# Fitting a nanobody to a Collinsella nucleotidyltransferase domain

How can a binder cover nonpolar side chains that lie among charged ones? Burying a nonpolar surface is usually favorable, but burying a charge without a partner is costly. A largely helical site on the polymerase beta nucleotidyltransferase domain-containing protein from Collinsella poses this problem for a 118-residue nanobody.

Target sequence: MSDKVDAILKKSIDDVARDVPGYRSVLTRREAIAVARRVLALFPVTAAALFGSFARGEQTDKSDLDFLISFSPSARAGDVEDVRVALEYATGRGVDVVSTLDGQSRQFRDSATRDGVKILG

Starting nanobody: QVQLQESGGGLVQAGGSLRLSCAASGTISIILGMGWYRQAPGKEREFVATINQFGRERYADSVKGRFTISRDNAKNTVYLQMNSLKPEDTAVYYCAVIVLLRLITRYWGQGTQVTVSS

Backbone model:
Amino acid sequence: MSDKVDAILKKSIDDVARDVPGYRSVLTRREAIAVARRVLALFPVTAAALFGSFARGEQTDKSDLDFLISFSPSARAGDVEDVRVALEYATGRGVDVVSTLDGQSRQFRDSATRDGVKILG
Amino acid sequence: QVQLQESGGGLVQAGGSLRLSCAASGTISIILGMGWYRQAPGKEREFVATINQFGRERYADSVKGRFTISRDNAKNTVYLQMNSLKPEDTAVYYCAVIVLLRLITRYWGQGTQVTVSS
């Protein structure tokens, strides 16, 4: 598990070095959770869940990753964007980070709650 | 240590354009992303735009369609093209660079003033 996560991180670096536009990595739900757990440990995150197509096992090679992330009170300006770019680097995928459900539609909130796969917390 | 050198700010009339630049130098291993934040007097610093190492752009709703972020990977430089400027865009604009070395660290530029007159 650790060696595979390390290989995913190295692959993202190699792809940037080759200047590949529109780069996509093929990740399973299990790999996405493992990589995200390692990345999020570097941030003041108290809870996290994967949702969307990856959580449902319906992802394609073009699917983004969707995370719901709770931050500690010690979080600083920019931490949400920092987490997003770090996860994009580590997974090779577009990443959406939602830090609160309060601004989201009822349909979105129900879907995130129903489908969420716990990462931390 | 990473140093950021910002340029391109100034005074412009509403409807005008400015282009900000930010060059990163120093001990740089991997740049995960580059971006811009802004801070108006009496307000919290707010997100404007980011671009990640794969070229994926993200914008605040307030600037979509008017601002364009880009980067030159060979020069470790990020740009913000600001078109159709409004007085509410008046702020100090800060470059931000997110670097992976042993930890993930965000570096801030010193800021450049953008003033949009009506």
């Amino acid at each position: 598990m650790s060696d595979k996560v390390d290989a995913i991180l190295k692959k993202s670096i190699d792809d940037v070095a080759r200047d590949v536009p529109g780069y996509r990595s093929v990740l399973t739900r299990r790999e996405a959770i493992a990589v995200a757990r390692r990345v999020l440990a570097l941030f003041p995150v108290t809870a996290a869940a994967l949702f969307g197509s990856f959580a449902r096992g319906e992802q394609t090679d073009k699917s983004d990753l969707d995370f719901l992330i709770s931050f500690s009170p010690s979080a600083r300006a920019g931490d949400v964007e920092d987490v997003r770019v770090a996860l994009e680097y580590a997974t090779g995928r577009g990443v959406d980070v939602v830090s609160t459900l309060d601004g989201q539609s009822r349909q979105f909130r129900d879907s995130a709650t129903r489908d969420g796969v716990k990462i931390l917390g | 240590q990473v140093q950021l050198q910002e340029s391109g700010g100034g005074l412009v009339q509403a409807g005008g354009s400015l282009r900000l630049s930010c060059a990163a130098s120093g001990t740089i291993s991997i740049i995960l992303g580059m971006g811009w934040y802004r801070q108006a007097p009496g307000k919290e610093r707010e997100f404007v735009a980011t671009i990640n190492q794969f070229g994926r752009e993200r914008y605040a709703d307030s600037v979509k369609g008017r601002f364009t972020i880009s980067r030159d990977n060979a020069k470790n430089t990020v740009y913000l093209q600001m078109n159709s400027l409004k007085p509410e865009d008046t702020a100090v604009y800060y470059c931000a660079v997110i670097v992976l070395l042993r930890l993930i660290t965000r570096y801030w530029g010193q800021g450049t003033q953008v003033t949009v007159s009506s």

Numbering is sequential along each chain and follows no antibody scheme. Residues belong to the binder unless marked as the target's. At the start, all three binding loops (CDRs) meet the target helix that carries E81, D82, R84, E88 and Y89.

Every structure and every verdict on binding here is computed, not measured. Each design is built from and compared with the best one so far, called the parent, and its changes carry forward only if it becomes the new parent.

## 1. Q53S, F54Y, R58E and I104R

Is the design with Q53S, F54Y, R58E and I104R predicted to outperform the parent at binding?

Result: No, it is predicted to underperform badly. In the parent's CDR2, Q53 and F54 rest against target Y89, F54 also reaches target V16, Y23 and G92, and R58 forms a salt bridge with target E81. In CDR3, I104 meets target L42 and F43. The new design has no reliable pose. Reversing the charge beside target E81 or charging a nonpolar contact could hurt, but no single change can be blamed.

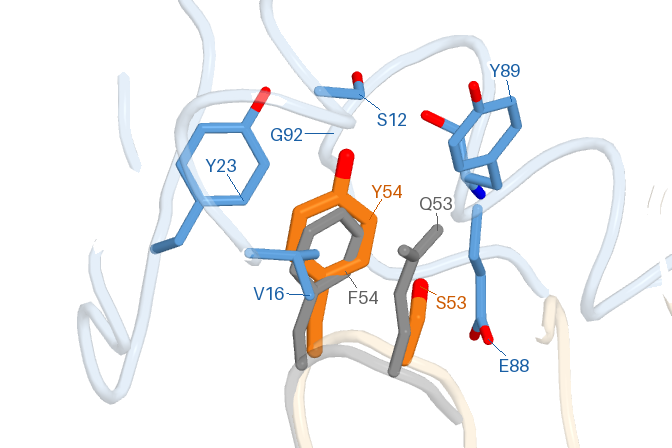
F54Y and Q53S laid onto the parent's pose near target V16, Y23 and Y89, with old side chains gray, new ones orange and target residues blue. The close-ups each come from a single predicted structure, whose polar contacts are dashed; the text counts only contacts that most of the models share.

## 2. L100I

Would L100I be expected to mature affinity?

Result: No, it erodes predicted affinity. L100 in CDR3 only grazes target Y89, whereas isoleucine lies against target L9. These contacts do not explain the loss, although branching closer to the backbone may suit the loop less well.

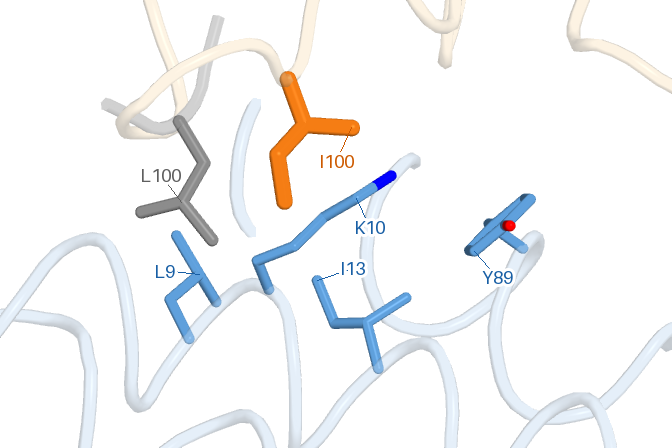
L100I with target L9, K10, I13 and Y89.

## 3. Q53E

Does Q53E push predicted affinity up or down?

Result: Down, by a lot. Q53 in CDR2 lies against target Y89, and with glutamate the binder cannot be placed with confidence. The two side chains are nearly the same shape, so the likely cause is the added negative charge near an already acidic helix.

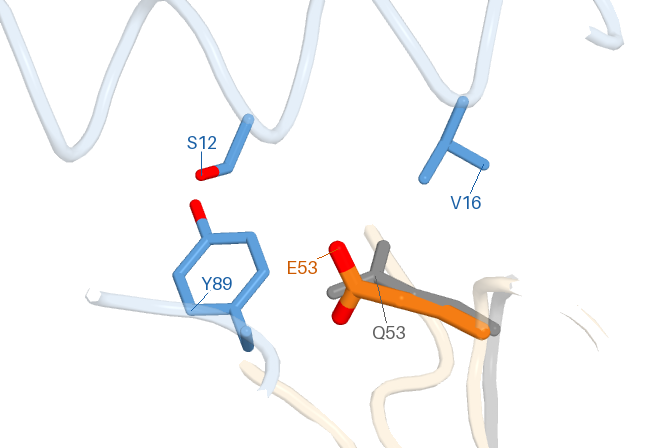
Q53E laid onto the parent's pose, with target S12, V16 and Y89.

## 4. Q53L, E57K, R58H and L103D

What do Q53L, E57K, R58H and L103D do to computed affinity for the target?

Result: They lower it sharply. E57 in CDR2 and L103 in CDR3 have no lasting contacts in the parent, while Q53 touches target Y89 and R58 pairs with target E81. Histidine is shorter than arginine and mostly neutral, so it may forfeit that salt bridge. With four changes and no dependable pose, the cause stays open.

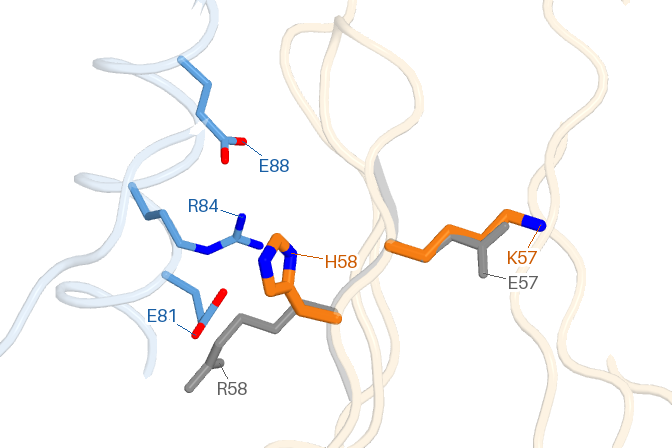
R58H and E57K laid onto the parent's pose, with target E81, R84 and E88.

## 5. T50K, F54L, R56S and R106N

Is the design with T50K, F54L, R56S and R106N expected to bind better than the parent?

Result: No, its predicted binding is far worse. In the parent's CDR2, T50 hydrogen-bonds to target R84, F54 covers a nonpolar patch, and R56 forms salt bridges with target D64, E88 and D96. R106 in CDR3 pairs with target D82. No trustworthy pose emerges afterward. Removing both arginines and placing lysine near target R84 are plausible costs that this design cannot separate.

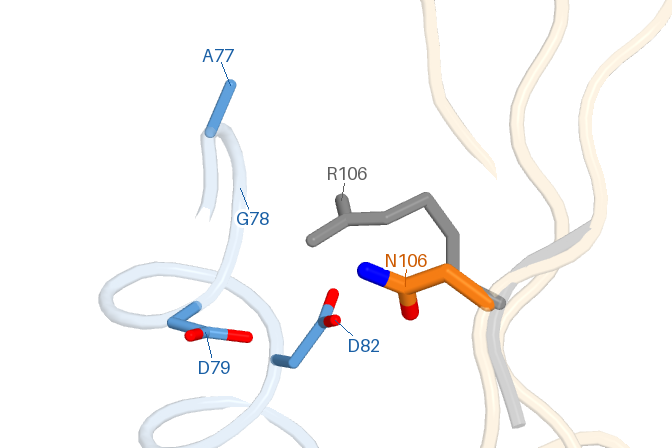
R106N laid onto the parent's pose, with target A77, G78, D79 and D82.

## 6. I98R

Would I98R count as an affinity-maturing change in the model?

Result: No, modelled affinity falls. I98 in CDR3 just brushes target D82. Arginine forms a salt bridge with that residue, hydrogen-bonds to the backbone of target G78 and lies along target E81 and V85. However, the binder shifts, gaining some contacts elsewhere while I30 and Q53 leave target Y89 and framework F47 leaves target E81. The new interactions apparently fail to repay these losses.

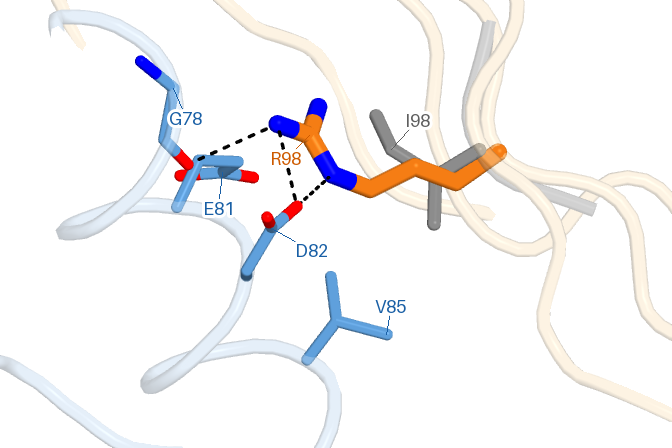
I98R with target G78, E81, D82 and V85, the parent laid onto the new pose.

## 7. R56H

Which way does R56H move predicted affinity?

Result: Steeply down. R56 in CDR2 pairs with target D64, E88 and D96, despite the like charge of target R84 nearby. The histidine design has no convincing pose, probably because histidine lacks the reach and steady positive charge that this acidic cluster favors.

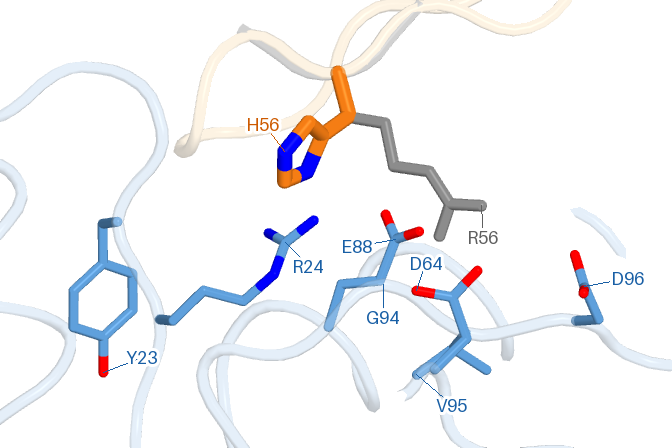
R56H laid onto the parent's pose, near target D64, E88, G94 and D96.

## 8. R106N

What does R106N alone do to predicted affinity?

Result: It lowers it greatly. R106 in CDR3 forms a salt bridge with target D82 and a hydrogen bond to the backbone of target G78. In a shifted pose, asparagine instead touches target L9 and hydrogen-bonds to target S12. This suggests that the long, positive arginine anchors the binder at the acidic start of the helix.

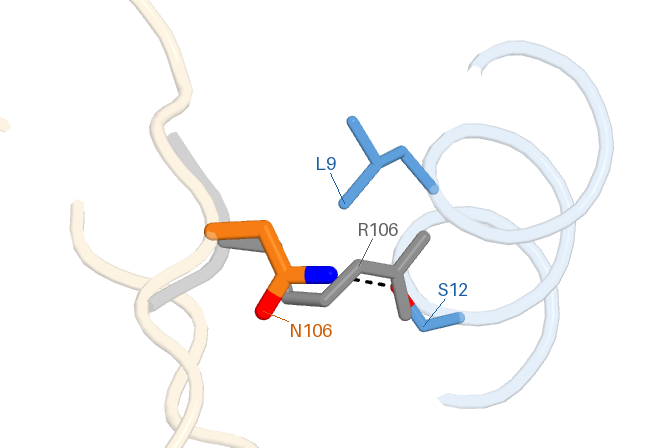
R106N with target L9 and S12, the parent laid onto the new pose.

## 9. I104L

Is the I104L design predicted to outperform the parent?

Result: Yes, it is predicted to bind better and becomes the parent. I104 in CDR3 rests on target L42 and F43. With leucine the pose shifts, and the residue meets target I8, L9 and A86 while its backbone hydrogen-bonds to that of target I8 and L9. I98 and L103 also gain contacts on this N-terminal loop, although I30 and Q53 leave target Y89 and F54 leaves target V16. The two side chains are isomers, so shape is the likely explanation.

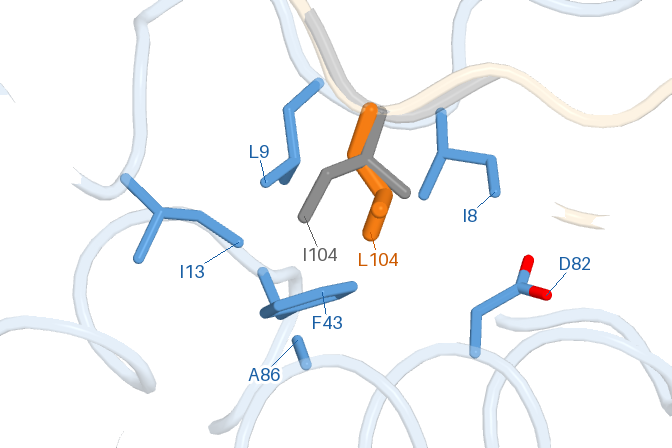
I104L near target I8, L9, F43 and A86, the previous binder laid onto the new pose.

## 10. I98L

Would I98L be predicted to mature affinity?

Result: Yes, predicted affinity improves, and I98L joins I104L in the parent. In CDR3, isoleucine touches target I8 and V85, whereas leucine touches target D82 and V85. The pose moves again: Q53 regains target Y89 and L104 meets target F43, while some contacts go, including L104's backbone bond to target I8. Leucine may fit the helix better than isoleucine or the longer, charged arginine tried in an earlier parent.

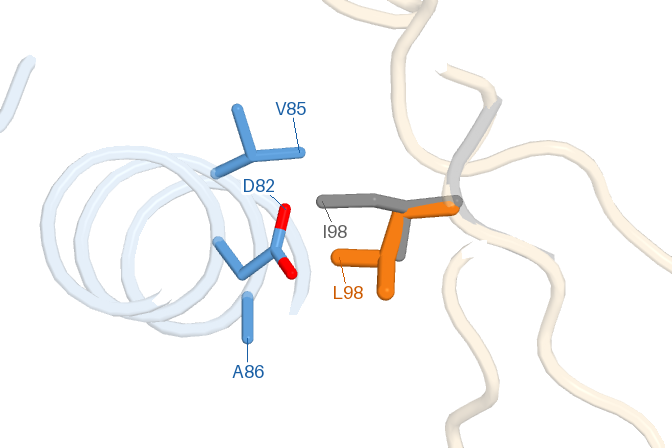
I98L with target D82, V85 and A86, the previous binder laid onto the new pose.

## 11. R56N

Does R56N send computed affinity up or down?

Result: Down. Arginine at this CDR2 position still bridges to target D64, E88 and D96, while asparagine keeps no stable contact. Together with R56H, this implies that polarity is not enough here without length and positive charge.

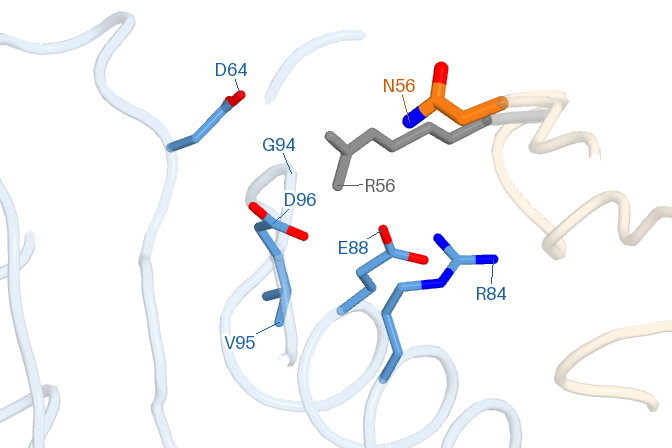
R56N near target D64, R84, E88 and D96.

## 12. N52T, L100N, L101N and L103D

What do N52T, L100N, L101N and L103D do to predicted affinity?

Result: They raise it, and all four enter the parent. In CDR2, T52 keeps the hydrogen bond that N52 makes to target E88 and adds packing against target V85 and E88. In CDR3, N100 trades leucine's contact with target Y89 for hydrogen bonds to target D14 and the backbone of target I13. Positions 101 and 103 start without steady partners; now N101 grazes target S12 and D103 lies against target K10. Polar side chains may suit this charged stretch, but the credit belongs to the group.

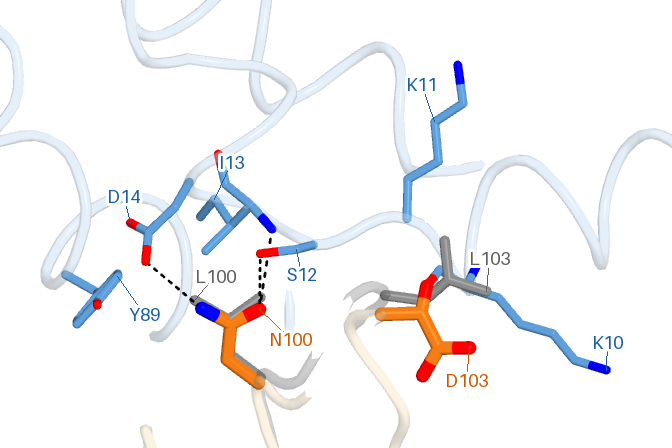
L100N and L103D near target K10, I13, D14 and Y89, the previous binder laid onto the new pose.

## 13. I30L, Q53I, F54G and R102D

Does the design with I30L, Q53I, F54G and R102D outperform the parent in modelled binding?

Result: Yes, it is predicted to, and it becomes the parent. L30 in CDR1 keeps isoleucine's contact with target Y89. In CDR2, I53 only skims that tyrosine, and G54 gives up phenylalanine's contacts with target E88 and Y89. D102 in CDR3 retains the backbone hydrogen bond to target S12, and L32 gains a contact with target I13. The contacts do not readily explain the improvement, and no change is isolated.

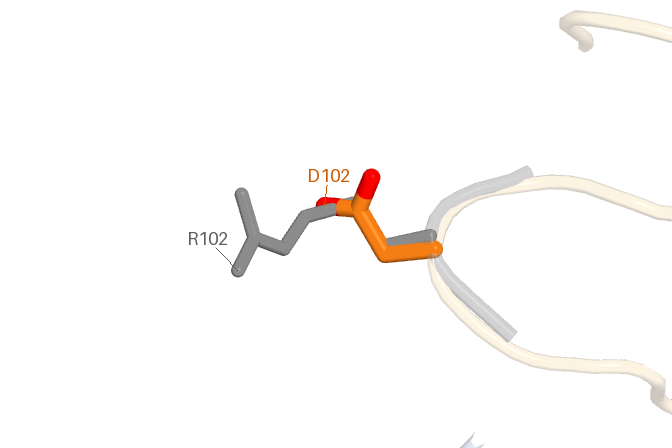
R102D, with no target residue close enough to be drawn.

## 14. G33E

Would G33E be expected to mature affinity?

Result: No, it severely erodes predicted affinity. G33 in CDR1 scarcely reaches target V85. Glutamate presses against that valine and forms a salt bridge with target R84, but also approaches the like charge of target E81. F47's contact and T50's hydrogen bond with target E81 disappear, as does Y37's contact with target G78. Repulsion and crowding probably outweigh the new pairing.

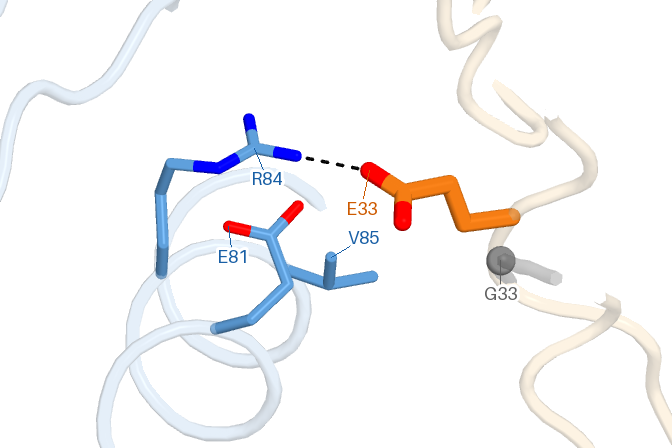
G33E with target E81, R84 and V85.

## 15. Y107G

Does Y107G push predicted affinity up or down?

Result: Far down. Y107 in CDR3 rests on target V5, and glycine has no lasting contact. The binder shifts, separating L32 from target I13 and breaking N100's hydrogen bond to it. The tyrosine may help hold CDR3 in position, whereas glycine both removes the ring and loosens the backbone.

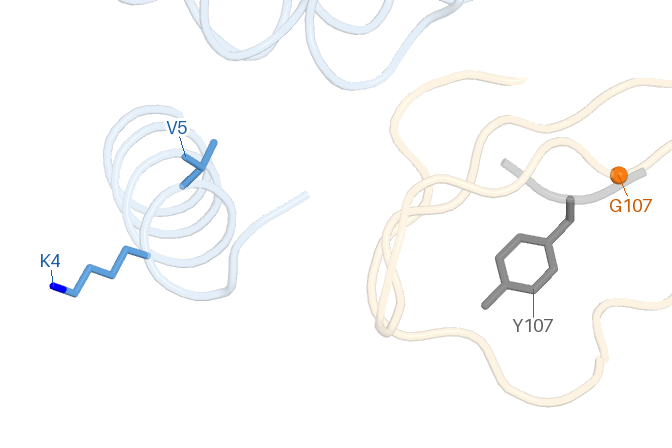
Y107G with target K4 and V5.

## 16. L32F

What does L32F do to computed affinity?

Result: It lowers it. Both side chains at this CDR1 position touch target I13 and Y89, but with phenylalanine, T52 loses its packing against target E88. The larger ring may disturb the neighboring fit without reaching a new partner.

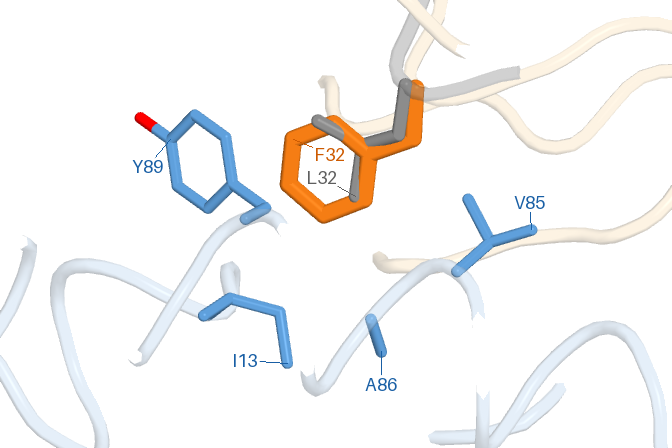
L32F with target I13, V85, A86 and Y89.

## What this target wants from a binder

Design 13 is the best overall, with a confidently modelled interface and far better predicted binding than the start. It carries I30L, N52T, Q53I, F54G, I98L, L100N, L101N, R102D, L103D and I104L.

Final nanobody: QVQLQESGGGLVQAGGSLRLSCAASGTISLILGMGWYRQAPGKEREFVATITIGGRERYADSVKGRFTISRDNAKNTVYLQMNSLKPEDTAVYYCAVLVNNDDLTRYWGQGTQVTVSS

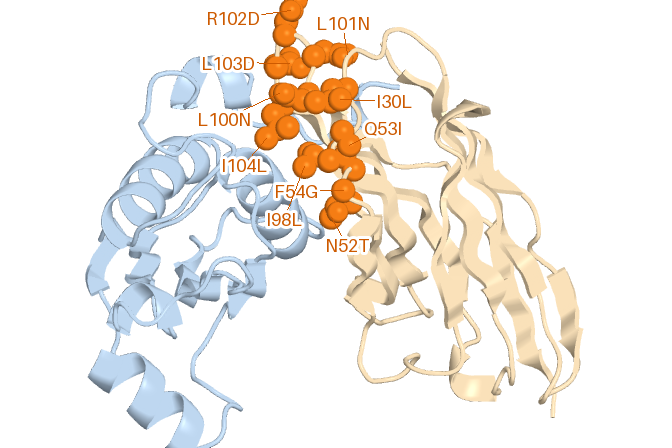
The whole final complex, with the target pale blue, the binder pale orange and side chains that differ from the start as orange spheres.

The predictions favor long, positive side chains facing the target's acids. In the final design, R56 pairs with target D64, and R106 with target D6, D79 and D82. R58 pairs with target E81, although it is never changed alone.

For the nonpolar contacts, they favor leucines: L32 against target I13 and Y89, L98 against target V85, and L104 against target I8, I13 and F43. They also favor a CDR3 that follows the target's N-terminal stretch, with backbone hydrogen bonds from positions 102 and 104 and Y107 against target V5. The small polar residues T52 and N100 have support only as part of a group, and a ring at position 54 appears dispensable in the final setting.

The predictions argue against glutamate at 33 or 53, shorter neutral residues at 56 or 106, arginine at 98, isoleucine at 100, phenylalanine at 32 and glycine at 107. They also warn against a new salt bridge that comes at the expense of the surrounding fit.